Student: The target is a DUF4286 family protein from a Bacteroidales bacterium: MLLVNTTYHVAAQSETVWTEWVKQMYIPAVTDSALLVNPKLFRLLVDEEPETKHYALQFEVADLETLEAWFEATGKTLQHSMGQVFKEEVLGFTTLMEQQPL

The starting nanobody, numbered sequentially along its chain, is: QVQLQESGGGLVQAGGSLRLSCAASGRLHPGAPMGWFRQAPGKEREFVAAINPSIGYIKYVDSVKGRFTISRDNSKNTVYLEMNSLKPEDTAVYYCGAQKSDGLFIREPDDVDYWGQGTQVTVSS

Predicted starting complex, target first:
Amino acid sequence: MLLVNTTYHVAAQSETVWTEWVKQMYIPAVTDSALLVNPKLFRLLVDEEPETKHYALQFEVADLETLEAWFEATGKTLQHSMGQVFKEEVLGFTTLMEQQPL
Amino acid sequence: QVQLQESGGGLVQAGGSLRLSCAASGRLHPGAPMGWFRQAPGKEREFVAAINPSIGYIKYVDSVKGRFTISRDNSKNTVYLEMNSLKPEDTAVYYCGAQKSDGLFIREPDDVDYWGQGTQVTVSS
């Protein structure tokens, strides 16, 4: 199981619109195929600049091949849509982490 | 506002080696995927290799597997292509490409948002 974590740098003036769009449009569209599951959205408590807010959005996916297939079928279009709506007001950076047994 | 600058091309004998570099300047996110494409005369630009170290992704076109190695200096937004065992059919203009932030994978020219100017690689027999 892999954790897909995207940290978003969100301009303060776009924060409310972006969080509503993510909850109402983005997350349902991402999870529709059931390839990415268990969405979690976090607000980072430490802000380096007053005009920028930081959020982490996480999903679970089985493996890198599944993530790539989802991206080609759906994810590329969704990321393009976010870029069209928010342009440079929202920038994301994705990391991929492997869950270790406990 | 991202500019990509390739270097390291040139003329080399078959069996030889070259190392290409591509330095990104401007506001390219450190985690943005980067890659290499090439275009031979009269042919379409084709995928060679791509890397996204933030997700552990490296991909090569089959014809260069085992001969070419892509790597990235995460601190400098610079991507490299080590080309070994070069063949005449590797002769092409090599282009560096990058995606905007929040991109994940590069596989085709349409996946690339920013292109470099290209560097010529010529492999003589």
């Amino acid at each position: 199981m892999l954790l897909v974590n995207t940290t978003y740098h969100v301009a303060a003036q776009s924060e409310t619109v972006w969080t509503e769009w993510v909850k109402q449009m983005y997350i349902p569209a991402v999870t529709d195929s059931a390839l990415l599951v268990n969405p979690k959205l976090f607000r980072l408590l430490v802000d380096e600049e007053p005009e920028t807010k930081h959020y982490a959005l996480q999903f679970e996916v089985a493996d890198l091949e599944t993530l790539e297939a989802w991206f080609e079928a759906t994810g590329k279009t969704l990321q393009h849509s976010m870029g069209q709506v928010f342009k440079e007001e929202v920038l994301g950076f994705t990391t991929l982490m492997e869950q270790q047994p406990l | 506002q991202v500019q990509l600058q390739e270097s390291g091309g040139g003329l080399v004998q078959a069996g030889g080696s070259l190392r290409l570099s591509c330095a990104a300047s401007g506001r390219l996110h450190p985690g943005a995927p980067m890659g290499w494409f090439r275009q031979a005369p009269g042919k379409e630009r084709e995928f060679v290799a791509a890397i996204n170290p933030s997700i552990g992704y490296i991909k090569y076109v089959d014809s260069v597997k085992g001969r070419f190695t892509i790597s990235r200096d995460n601190s400098k937004n610079t991507v490299y292509l080590e080309m070994n065992s070069l063949k005449p059919e590797d002769t092409a203009v090599y282009y560096c490409g990058a995606q905007k932030s929040d991109g994940l994978f590069i596989r085709e020219p349409d996946d690339v948002d920013y292109w470099g100017q290209g560097t010529q690689v010529t492999v003589s027999s």

Tutor: All structures and outcomes here are predictions, and none has been checked by experiment.

Student: How does the nanobody fare with S54G+Y57W+G103F+D110S?

Tutor: This mutant ranks better than the start and becomes the baseline. In CDR3, F103 rests against target Q79 and H80, where glycine only grazed Q79. In CDR2, W57 hydrogen-bonds to target E68, while G54 gives up packing on target F93 but keeps its backbone hydrogen bond to L96. Position 110 makes no lasting contact either way. The added aromatic surface may help, but no single change can take the credit.

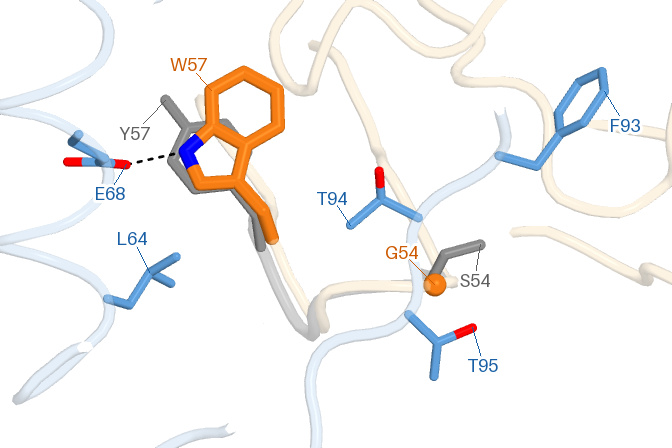
S54G and Y57W near target L64, E68 and F93, with old side chains gray, new ones orange and target residues blue. In every panel, a dashed line is a polar contact in that particular model; the text follows the consensus of the predictions, so the two can differ.

Student: What about S101P+E108G?

Tutor: Computed binding goes down, so the baseline stays. Binder S101 packed on target L91 and hydrogen-bonded to the G92 backbone. Proline, which has no hydroxyl, meets target F93 and the T94 backbone instead, and neighboring binder D102 rearranges its contacts. G108 also loses a salt bridge to target K76, so this mutant alone cannot assign the blame.

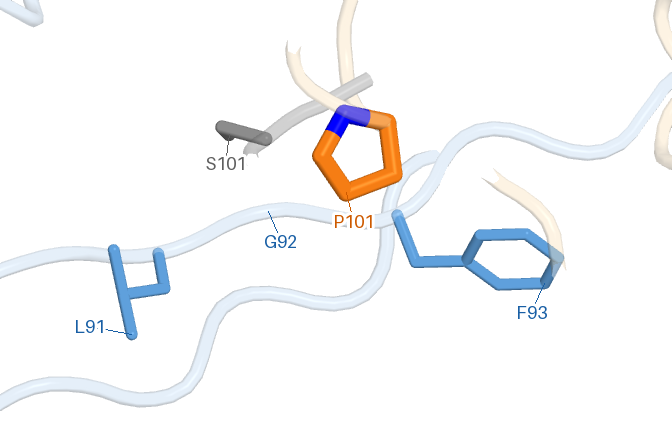
S101P beside target L91, G92 and F93.

Student: What does G31I do?

Tutor: It comes out ahead in the prediction and is carried forward. Glycine at this CDR1 position had no stable contact, whereas isoleucine reaches target F93. Covering an aromatic ring with a branched hydrocarbon plausibly explains the gain. Binder L104 also picks up target Q79, and binder R107 packs against target E72.

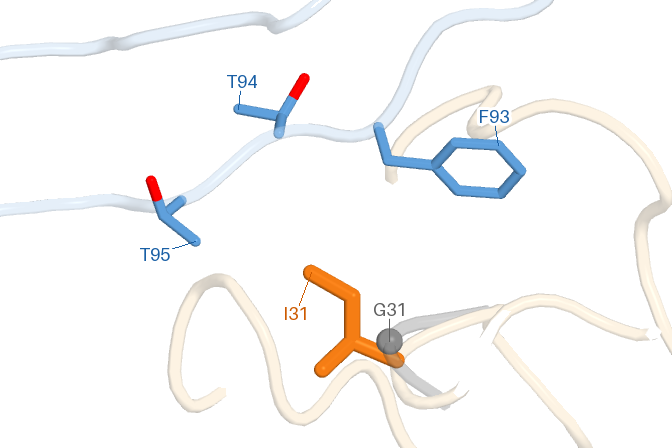
G31I with target F93, T94 and T95.

Student: And G54L?

Tutor: The modelled interaction gets much weaker, and glycine stays. Leucine lies against target F93 and T95, but the backbone hydrogen bond to L96 disappears, and binder I55 loses target T94. The bulky side chain probably holds CDR2 away from the target strand, a cost its new packing does not repay.

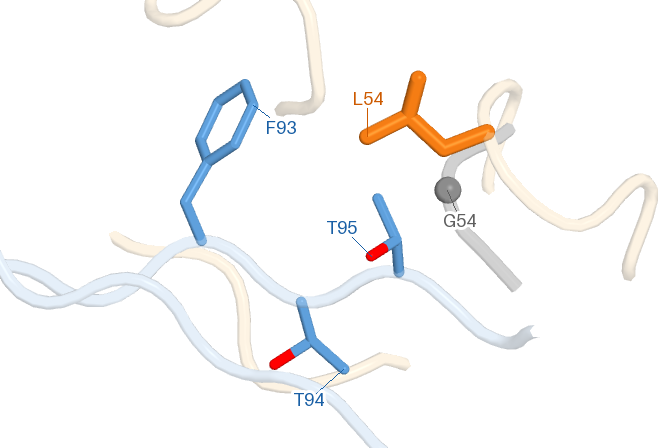
G54L next to target F93, T94 and T95.

Student: How about P109E?

Tutor: It is predicted to be neutral and is not kept. Neither proline nor glutamate at this CDR3 position holds a contact with the target. Binder L104 stops packing against target Q79, at no evident cost.

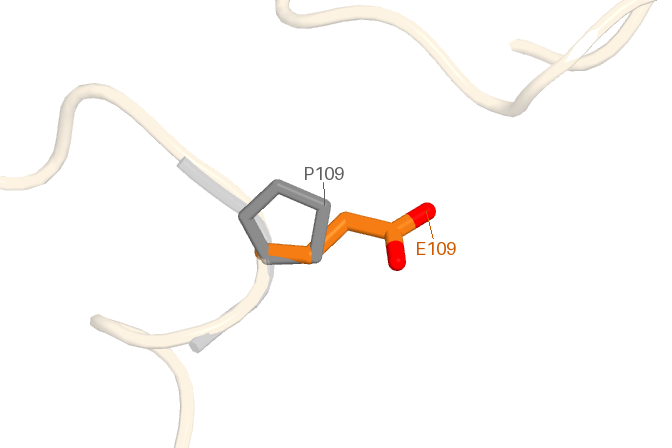
P109E, with no target residue near enough to draw.

Student: What happens with E108S?

Tutor: The mutant ranks about the same, leaving the baseline as it is. Binder E108 formed a salt bridge with target K76, which serine only brushes. That charge pair seems dispensable, which points toward proline as the problem in S101P+E108G, although glycine and serine need not behave alike at 108.

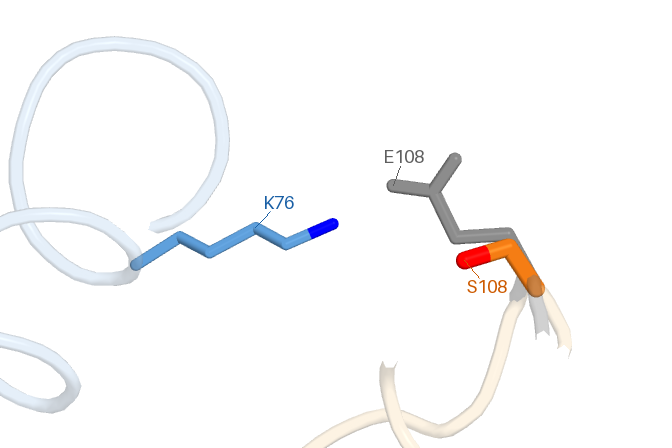
E108S opposite target K76.

Student: How does D102E compare?

Tutor: It comes out behind in the prediction, so aspartate stays. In CDR3, both acids make a backbone hydrogen bond with target G92, pack against F93 and T94, and hydrogen-bond to T94. The contacts do not explain the drop, though glutamate's extra methylene might make the same arrangement harder to hold.

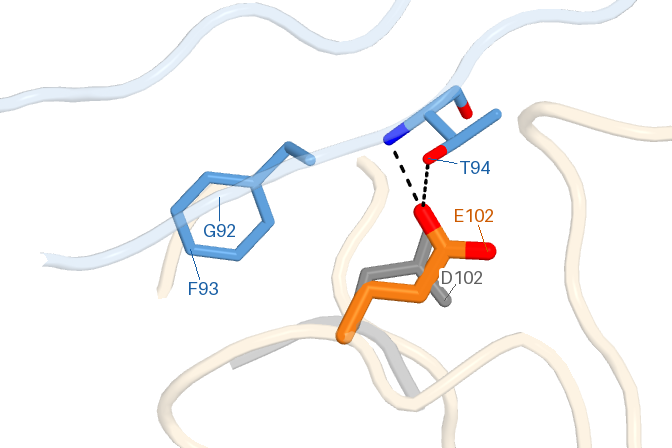
D102E alongside target G92, F93 and T94.

Student: What comes of G54S+W57Y+S101P+F103G?

Tutor: Computed binding falls sharply, and the mutant is dropped. S54 bonds to the backbone of target T94 instead of L96, and Y57 trades packing on target L64 for a hydrogen bond to E68. P101 again leaves target L91 and G92, while G103 has no ring to lay against target Q79. Binder K100 also loses its salt bridge to target E88. Both loops are disturbed, so the cost may be shared.

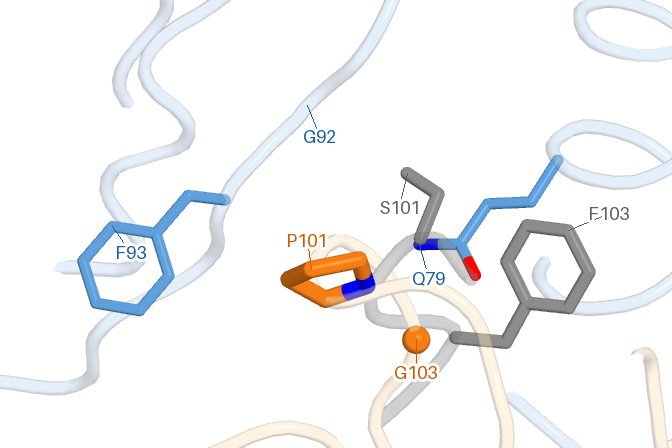
S101P and F103G near target Q79, G92 and F93, with the old binder laid onto the new pose.

Student: And W57Y+F103I+R107I+E108Y?

Tutor: It ranks far worse and is set aside. Y57 contacts target L64 and E68, and I103 touches target Q79 and H80, so packing survives there. I107 gives up salt bridges to target E68 and E72, and Y108 replaces its salt bridge to target K76 with packing. Losing these charge pairs together might matter, but so might the reshaped side chains at 57 and 103. The cause is not isolated.

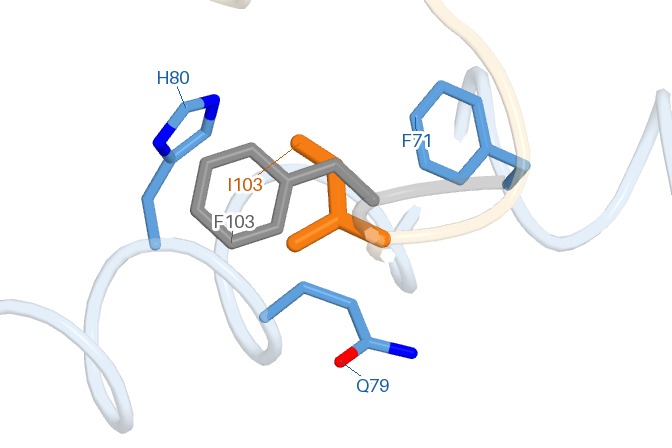
F103I among target F71, Q79 and H80.

Student: What is the effect of I55R?

Tutor: It is predicted to be strongly deleterious, so isoleucine remains. Binder I55 nestles against target T94 and L96, whereas the arginine mutant cannot be placed reliably on the target. There are no new contacts to interpret, but a long, charged side chain probably suits this largely nonpolar spot poorly.

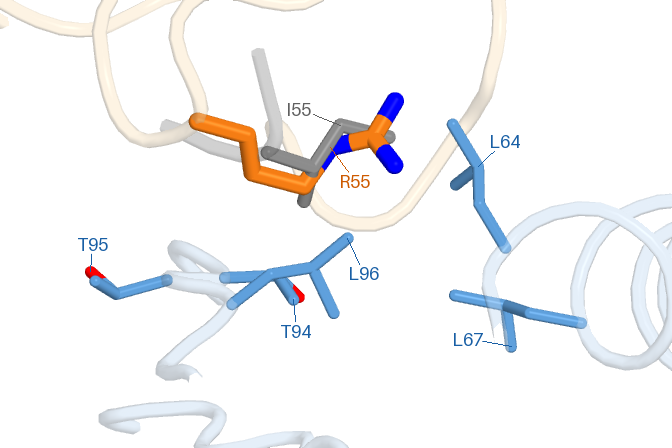
I55R with target L64, L67, T94 and L96.

Student: Where does Q99V+R107G land?

Tutor: Computed binding goes up, making this the new baseline. Binder position 99 has no lasting target contact before or after, and G107 abandons the salt bridges to target E68 and E72. Elsewhere in CDR3, L104 shifts its packing from target Q79 to L67, and binder D102 from target F93 to G92. The loop may settle more favorably, through either change. Evidently the prediction can do without those salt bridges.

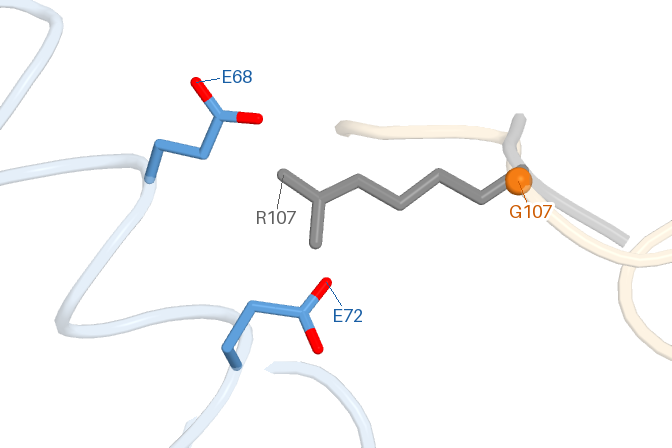
R107G across from target E68 and E72.

Student: What about G54D+I55V+D102T+F105W?

Tutor: That mutant comes out far behind, with no trustworthy binding arrangement, and is discarded. In the baseline, G54 and I55 hold the target strand around L96, binder D102 hydrogen-bonds to target Q79, G92 and T94, and binder F105 sits against target L64, L67, E68 and F71. Added bulk at 54 or 105 could crowd the fit, and valine or threonine could fall short of their partners, but these effects cannot be separated.

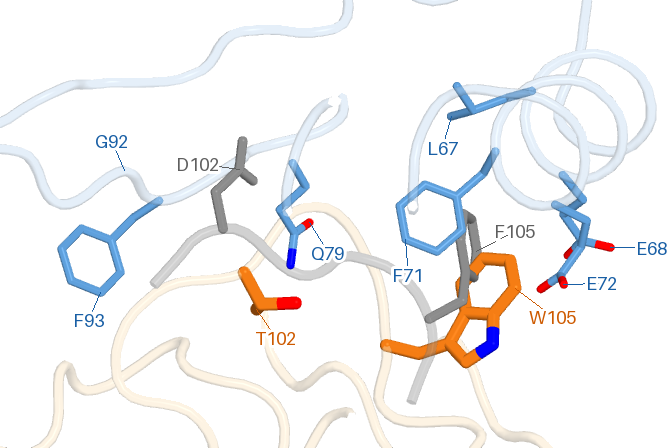
D102T and F105W near target L67, F71, Q79 and G92.

Student: How does E108S fare on the current baseline?

Tutor: Computed binding is again essentially unchanged, and E108 stays. Here the glutamate only skims target K76, so there is little to lose when serine lets go of it.

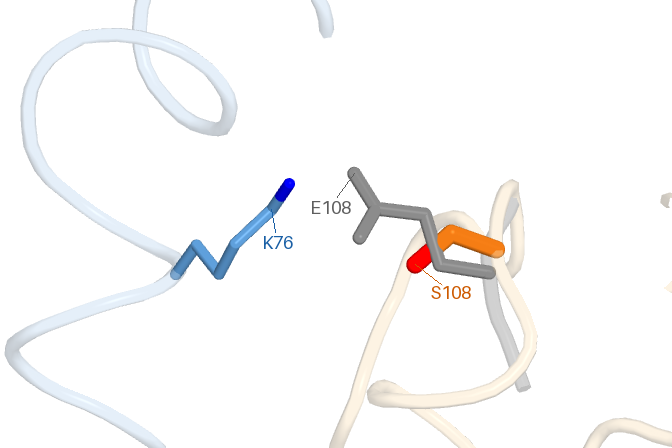
E108S and target K76.

Student: What does G54A+F103W+L104I+F105L give?

Tutor: A far worse ranking and no dependable pose, so the baseline holds. There, binder F103, L104 and F105 all gather around target F71, with F103 also reaching target K76 and H80, and L104 touching target L67 and T94. The replacements are still hydrophobic, which suggests that shape matters too. However, alanine at 54 could also disturb the backbone bond to target L96.

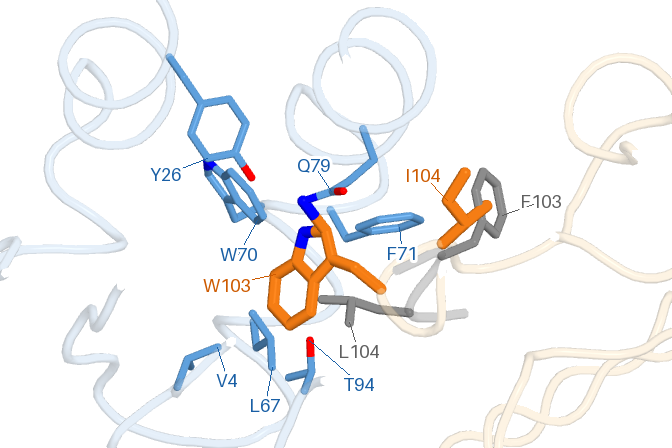
F103W and L104I amid target L67, F71, Q79 and T94.

Student: And I106P+E108S?

Tutor: The modelled interaction weakens greatly, and neither change is kept. Binder position 106 has no stable target contact as either residue, and S108 loses only a glancing touch on target K76. Yet binder F105 loses target L64 and L67, and binder F103 loses target H80, even as W57 gains target E68. Since E108S alone is neutral, proline is the likely cause, perhaps by restricting the backbone that positions both rings.

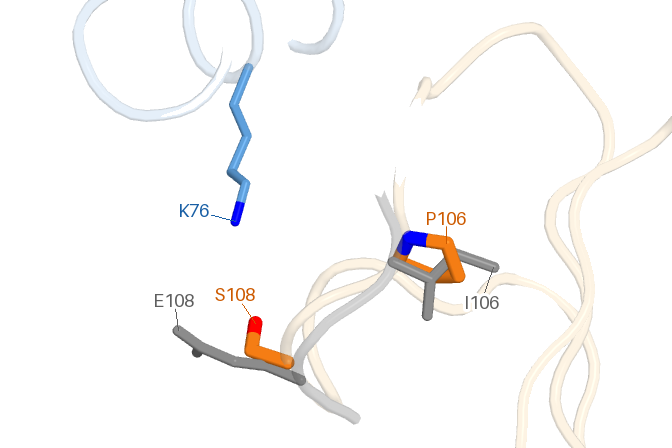
E108S and I106P, shown with target K76.

Student: How does A32K+W57R+S101T+Y114A turn out?

Tutor: It ranks far below the baseline and is not adopted. K32 gains a hydrogen bond to the target G92 backbone and packs on F93, and R57 forms a salt bridge with target E68. But T101 loses serine's hold on target L91 and G92, A114 loses a faint contact with target E88, and binder I55 slips off target T94. Trouble at 101 would fit the proline mutants, though it is not isolated here. New polar contacts do not guarantee a better prediction.

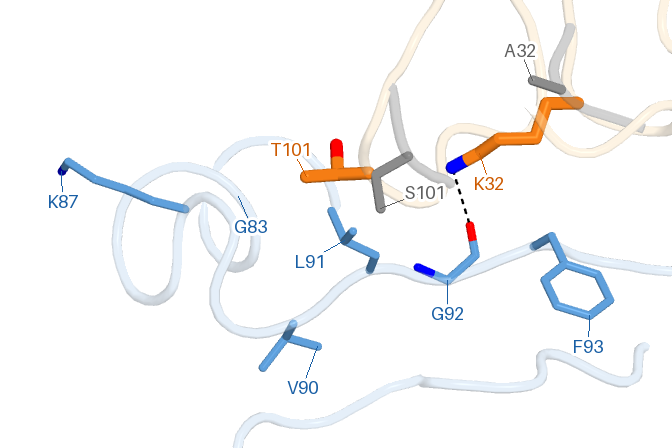
S101T and A32K near target V90, L91, G92 and F93.

Student: Which design is best overall?

Tutor: The one carrying G31I+S54G+Y57W+Q99V+G103F+R107G+D110S. It ranks far better than the start and has a confidently predicted interface: QVQLQESGGGLVQAGGSLRLSCAASGRLHPIAPMGWFRQAPGKEREFVAAINPGIGWIKYVDSVKGRFTISRDNSKNTVYLEMNSLKPEDTAVYYCGAVKSDFLFIGEPSDVDYWGQGTQVTVSS

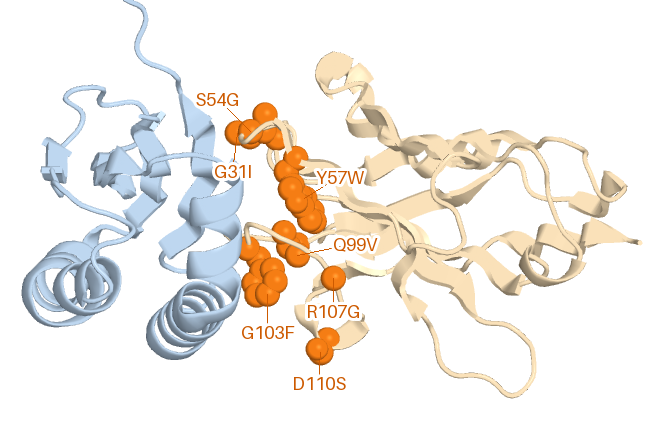
The final complex, with the target pale blue, the binder pale orange and side chains that differ from the start as orange spheres.

Student: So what does this target want from a binder?

Tutor: The predictions favor hydrophobic packing on its helices combined with hydrogen bonds along its strand. In CDR3, that means phenylalanines at 103 and 105 and leucine at 104, surrounding target F71 and reaching L64, L67 and H80. Beside them, serine at 101 and aspartate, rather than glutamate, at 102 engage target G92 and T94, while lysine at 100 pairs with target E88.

In CDR2, they favor glycine at 54 for the backbone bond to target L96, and a nonpolar isoleucine at 55. In CDR1, H29 covers target F93, and isoleucine at 31 outranks glycine. Salt bridges from binder 107 and 108 appear optional. The things to avoid are bulk at 54, arginine at 55, a longer acid at 102 and, probably, proline at 101 or 106.